Mutating a minibinder against a hexacoral S-adenosylmethionine sensor

The starting design was a 70-residue minibinder with four helices. It had no reliable placement on its target, the S-adenosylmethionine sensor upstream of mTORC1 from Hexacorallia, so no contacts could be assigned to it.

Target sequence: MADGERESTADTTHKKKKKKTTKKKPVTFTKPSIRKDEKLINKYHALKKLQEAVKKDSQLQSEKKAVKLNELNTKLEKLGGIDAYQEASRLGEKRYGGFNSAKWVLKQLKENGIHPDKDHKFRLLDVGALSCNYTKQKSWIDCTSIDLNPQNHMIMEADFLQIDCKASQYDIVVLSLVINFEGDPVKRGEMLKQCTKIIAKDGYLFVVLPLPCLMNSRFSSKELFLSMTQSLGFKRIAQHSSRRLYFVMFKNTGNVNFKSFPRKITRKGDGHNNFVIVL

Starting binder sequence: MTEEELREFFEKLINRNVGFFGLPYEAQLIKLFEVLTDEQLQILVDSGFTPEQLVEIFFDVMDSFYEEEE

Predicted starting complex, target first:
Amino acid sequence: MADGERESTADTTHKKKKKKTTKKKPVTFTKPSIRKDEKLINKYHALKKLQEAVKKDSQLQSEKKAVKLNELNTKLEKLGGIDAYQEASRLGEKRYGGFNSAKWVLKQLKENGIHPDKDHKFRLLDVGALSCNYTKQKSWIDCTSIDLNPQNHMIMEADFLQIDCKASQYDIVVLSLVINFEGDPVKRGEMLKQCTKIIAKDGYLFVVLPLPCLMNSRFSSKELFLSMTQSLGFKRIAQHSSRRLYFVMFKNTGNVNFKSFPRKITRKGDGHNNFVIVL
Amino acid sequence: MTEEELREFFEKLINRNVGFFGLPYEAQLIKLFEVLTDEQLQILVDSGFTPEQLVEIFFDVMDSFYEEEE
């Protein structure tokens, strides 16, 4: 009856809510032993990671990055300094398993008649990829994976708006949680316009957005977003919502009817975000 | 502050700052410190949770946003 103490608490409500499949194992060692020189090296690496993350933030002008680093350091000091950031970074590394839209994308491709062809590969651009999501389909999908700050050597470091790409180079483009990452509303619109150029006619665009971008924004709505994509020739084929994400598949019809979509209020009151796409 | 109150605090913060979504965990932490006001930071300092607990609960909240609904 006491044998469960080493595996105790596995039945808690918090574990059920998280739906974790990872096996929890009690350990006889509660605190790792780290040599002094390893601890110093680890702190150096954590500081370098913080500095590089600020430098690579595409939403900041270069001259403001030093001010931003000072603000972050001040807040970090209140919470335990760089040691707290280093510990938190280690915890994040243990959690890798991240969001992956590929399951839904592959399901939709199958349902729309996109099947393996023995001598033809569909050209897919996976933007904002954290891992190589389509390796199991390499026999029929030629995937290029890009990210601004890749953590995997198989992922190309690239800015989607600056990629060296020919017109109609891709059959499929996946923008999974990248439009919301861009802070400039005009650049968000440029991302959609880029898709009209680089996706072949009758090719597909997949977009994943946080639902709050469409459902809790002062300046956006689902209807407005779909009007924008329709004006660019993107016909909605399928959609899906999870708890907090919106998934949508578009076909590139090539029938562009450009319209202006300036910033306009769609919701009033406090508690809303300001996500907007300016087209 | 209770754990449930802390989770609600993070949910409200994330809902107002949609730039969290799609970031790797390290970048989520940087974004968190970026968007916290001085008042919100002080609430976390006074919460009674350690920095490790705050980060663990924040990551739990972020992970929960990707779960499918029934």

All structures and effects described here came from computation, and none was measured in an experiment. Each design was made from, and compared with, the best one so far, called the parent sequence. Mutations always refer to the binder.

The first design carried G22S, in the loop before the second helix, where the glycine had no defined partner. It was predicted to bind more weakly and was dropped. Serine restricts a backbone more than glycine does, but with neither version reliably placed, the cause remained open.

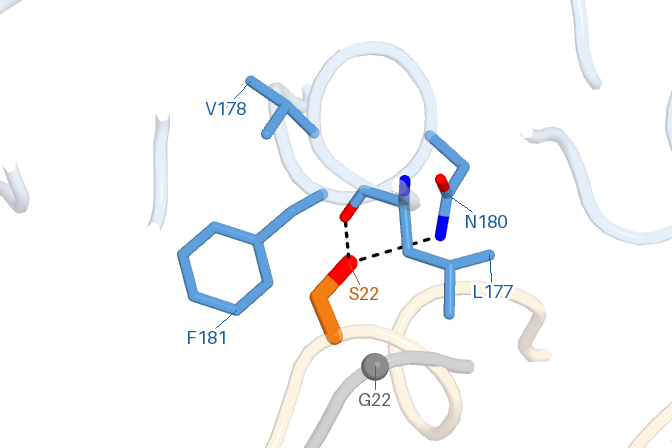
G22S near target L177, V178, N180 and F181, with the old side chain in gray, the new one in orange and target residues in blue. Only one of the repeated predictions is pictured each time, with dashes for its possible hydrogen bonds; some don't hold up in repeat predictions, and the text doesn't count them.

L29I/L36F changed two leucines without known contacts, one in the second helix and one in the following loop. This design ranked lower, and the parent sequence stayed. Both positions remained hydrophobic but changed shape, and the model was too uncertain to show which mattered.

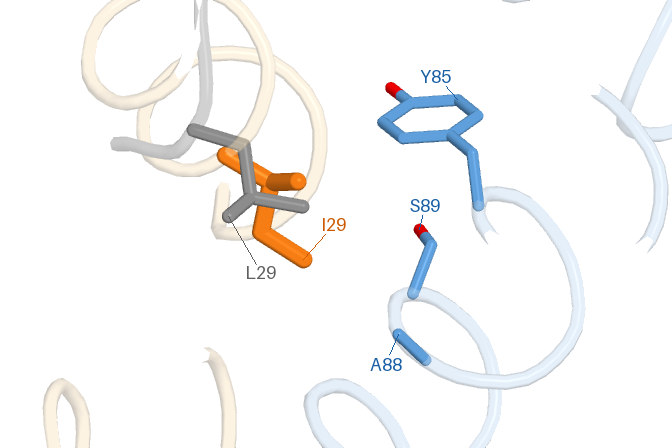
L29I with target Y85, A88 and S89.

E34V/E67Q removed negative charges from the second helix and the C-terminal tail, neither of which had an established partner. Predicted affinity was about the same. The binder still lacked a dependable position, and the mutations were not kept.

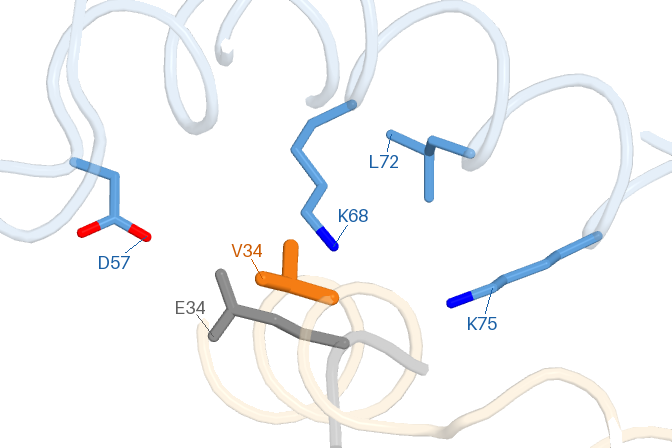
E34V with target D57, K68, L72 and K75.

In Y25L/V55L, leucines replaced a tyrosine in the second helix and a valine in the fourth, both without assignable contacts. The design performed much like the parent sequence in silico and was set aside. Its placement was also uncertain, so the tie said little about what either position would need in a seated binder.

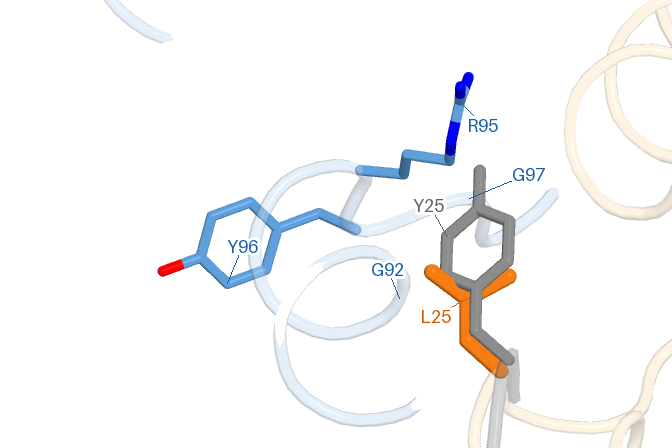
Y25L with target G92, R95, Y96 and G97.

I30E/E56L put a charge at a hydrophobic position in the second helix and did the reverse in the fourth. Neither original residue had a known partner. The pair was expected to reduce affinity and was discarded. No trustworthy interface emerged to explain the loss.

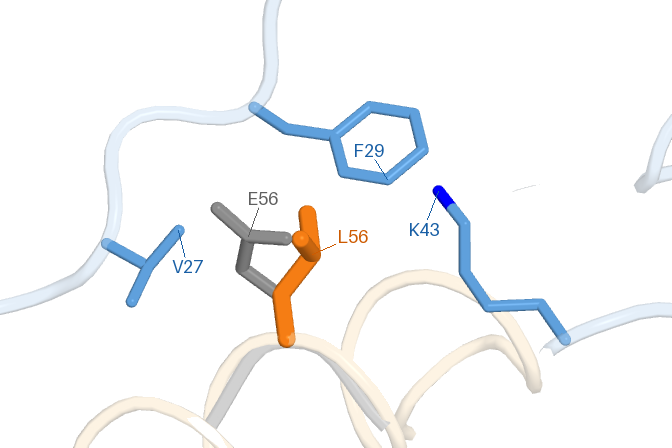
E56L with target V27, F29 and K43, the old binder laid onto the new pose.

E67D shortened the unplaced tail glutamate by one carbon while keeping its charge. The ranking was essentially unchanged, and the binder remained unsettled. The starting design continued as the parent sequence.

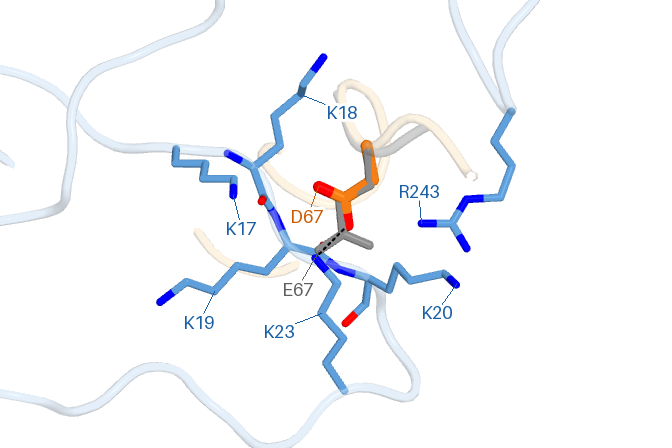
E67D with target K17, K18, K19, K20, K23 and R243.

F33V/F65W replaced two phenylalanines that had no defined contacts, with a smaller residue in the second helix and a larger one in the fourth. This design was predicted to bind far more tightly and became the parent sequence. The binder now took up a well-defined position. V33 nestled against target L72, K75 and L76, while W65 lay against target P212 and R244. A compact valine may fit that helical surface better than a phenyl ring, and tryptophan offers a broad face to proline and arginine. Because the mutations came together, neither could be credited alone.

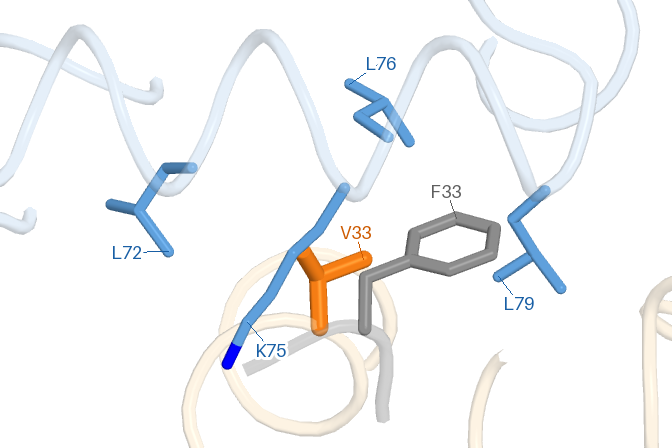
F33V with target L72, K75, L76 and L79.

E34R/Y66L altered the residues just after those two. Binder E34 had rested on target L72, and Y66 on target F99 and L245. Predicted affinity fell steeply, and the pair was rejected. The binder no longer had a reliable placement. Arginine may have been repelled by the nearby target lysines, or leucine may have covered the hydrophobic patch less well than an aromatic ring.

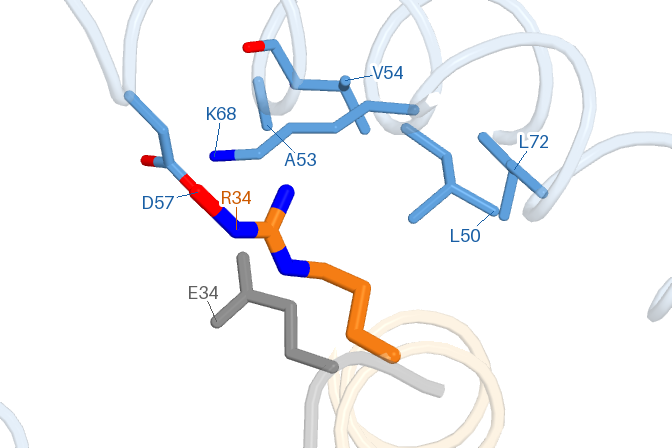
E34R with target L50, A53, V54, D57, K68 and L72.

Next came R16Q/L41F. R16, in the first helix, had touched target G271, and L41, in the third, had lain against target K75, K78 and L79. The design underperformed in silico and was not kept. Both new residues retained those partners, and binder D38 gained a salt bridge to target K75. However, binder L29, L44 and V45 lost contact with target A88, L79 and K78, respectively. The bulkier phenylalanine may have held its neighbors away from the surface, although its effect could not be separated from that of R16Q.

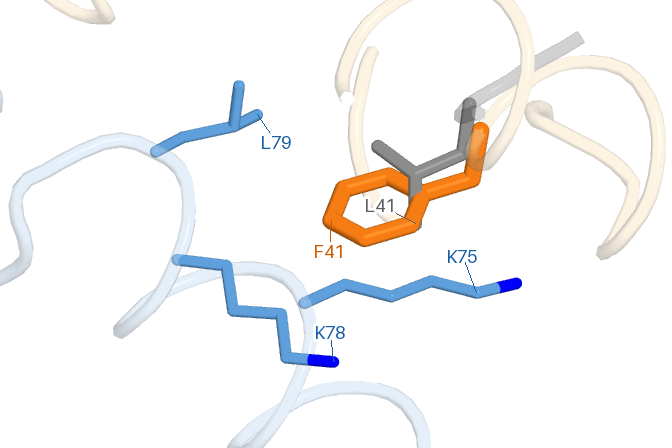
L41F with target K75, K78 and L79.

L23M changed a single loop residue that had leaned on target F181. It ranked higher and joined F33V/F65W in the parent sequence. Methionine touched the same phenylalanine, so no new partner explained the gain. Its flexible, unbranched chain and polarizable sulfur may have fitted the aromatic ring better.

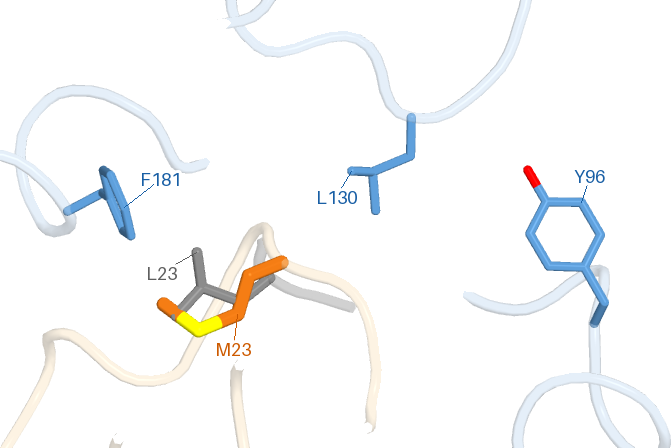
L23M with target Y96, L130 and F181.

F59L/Y66F changed two aromatic residues in the fourth helix. F59 had contacted target A88, and Y66 target F99 and L245. The design was predicted to bind more weakly, leaving the parent sequence in place. L59 added target L91 to its partners and F66 added target L177, but the binder shifted. The salt bridge from binder E11 to target R243 disappeared, as did the hydrogen bond from E26 to target S89 and the contact of P24 with target Q151. Local gains in packing apparently did not repay these losses. Both designs that replaced Y66 had ranked lower, suggesting a preference for tyrosine, though each carried a second mutation.

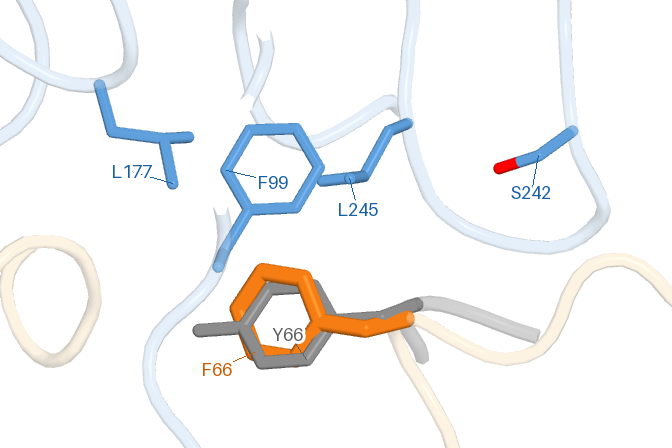
Y66F with target F99, L177, S242 and L245.

E26K/L29N lay on one face of the second helix. E26 had packed against target Y85 and S89 and hydrogen-bonded to the serine, while L29 had covered target A84, Y85 and A88. Predicted affinity decreased, and the pair was dropped. K26 only grazed target E93 and Q151. N29 hydrogen-bonded to target Y85 and S89 but lost both alanines. The binder moved, giving V33 more contacts while taking Y25 off target L91 and G92, and E34 off target L72. The new polar bonds were probably poor compensation for the lost hydrophobic packing.

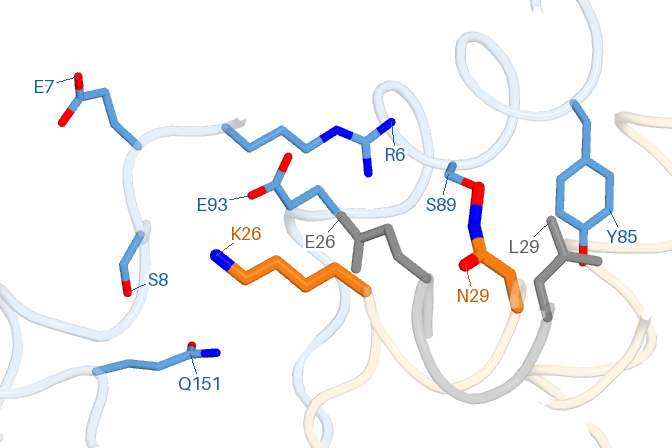
L29N and E26K with target Y85, S89, E93 and Q151 among the residues drawn.

F21I/E52K combined a loop mutation with a charge reversal in the fourth helix. F21 had sat against target L177 and P210, and E52 had touched target E87 while lying near another acid, target D83. The design was expected to enhance affinity greatly and became the parent sequence. I21 kept both partners and added a backbone hydrogen bond with target N180, whereas K52 only brushed target E87. Elsewhere, binder E26 reached target A88, D63 reached target R95, and E67 replaced E11 in the salt bridge to target R243. Binder N15 and R16 lost their contacts with target N273 and G271. A better-seated loop and relief of charge repulsion were both plausible causes, and their shares could not be separated.

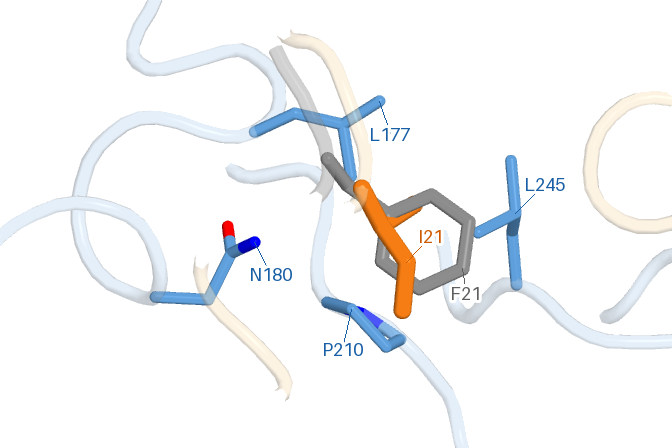
F21I with target L177, N180, P210 and L245.

Y25I/E34D changed opposite ends of the second helix. Y25 had spread across target A88, L91, G92 and R95, and E34 had touched target L72. This design ranked far lower and was not adopted. I25 reached only target G92 and R95, and its neighbor E26 lost target Y85, A88 and S89. D34 kept target L72 and gained a salt bridge to target K68 and a backbone hydrogen bond with target K75, while binder N15 regained target N273. Losing the broad tyrosine ring may have loosened the start of the seated helix, although aspartate's low helix propensity could also have contributed.

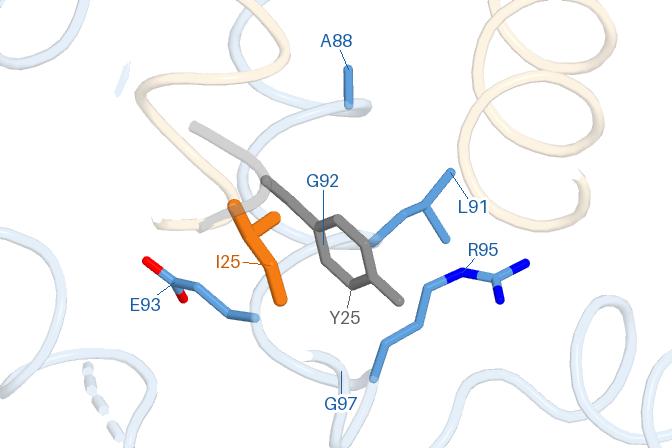
Y25I with target A88, L91, G92, E93, R95 and G97.

The best design overall was therefore F21I/L23M/F33V/E52K/F65W. It had a confidently modelled interface and was predicted to bind far more tightly than the starting design.

Final binder sequence: MTEEELREFFEKLINRNVGFIGMPYEAQLIKLVEVLTDEQLQILVDSGFTPKQLVEIFFDVMDSWYEEEE

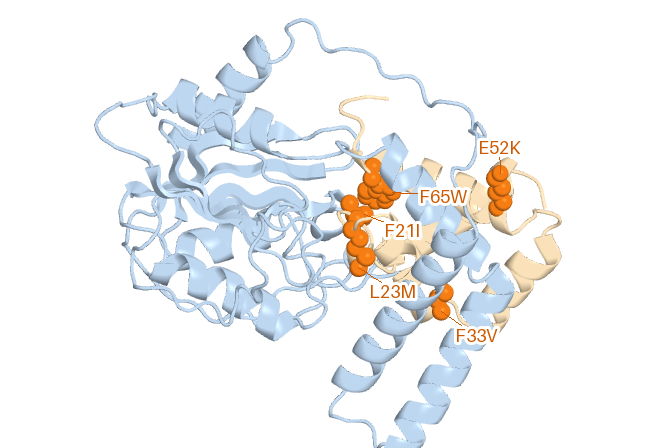
The final complex, with the target in pale blue, the binder in pale orange and the side chains that differ from the start as orange spheres.

The predictions favored a binder that covered the target's helical surface from L72 to R95 with well-fitted, mostly hydrophobic side chains. Small V33, together with L32 and L41, served the stretch from target L72 to L79. L29 and E26 lay on target Y85, and the aromatic Y25 and F59 covered target A88 and L91. In the binder loop, the predictions favored aliphatic I21 against target L177 and P210, with backbone bonding to target N180, and flexible M23 against target F181. At the far end they favored large aromatics, W65 on target P210, P212 and R244 and Y66 on target F99. Acidic binder residues D63, E67 and E11 paired with target R95, R243 and R244, respectively, while lysine at binder position 52 avoided placing an acid beside target D83 and E87.

The models argued against extra bulk at binder positions 33 and 41, polar replacement of L29, reversal of the charges at 26 and 34, and giving up the tyrosines at 25 and 66. These cautions came from paired mutations, and only L23M was an improvement traced to one residue. An added salt bridge or hydrogen bond repeatedly failed to raise predicted affinity when packing was lost elsewhere.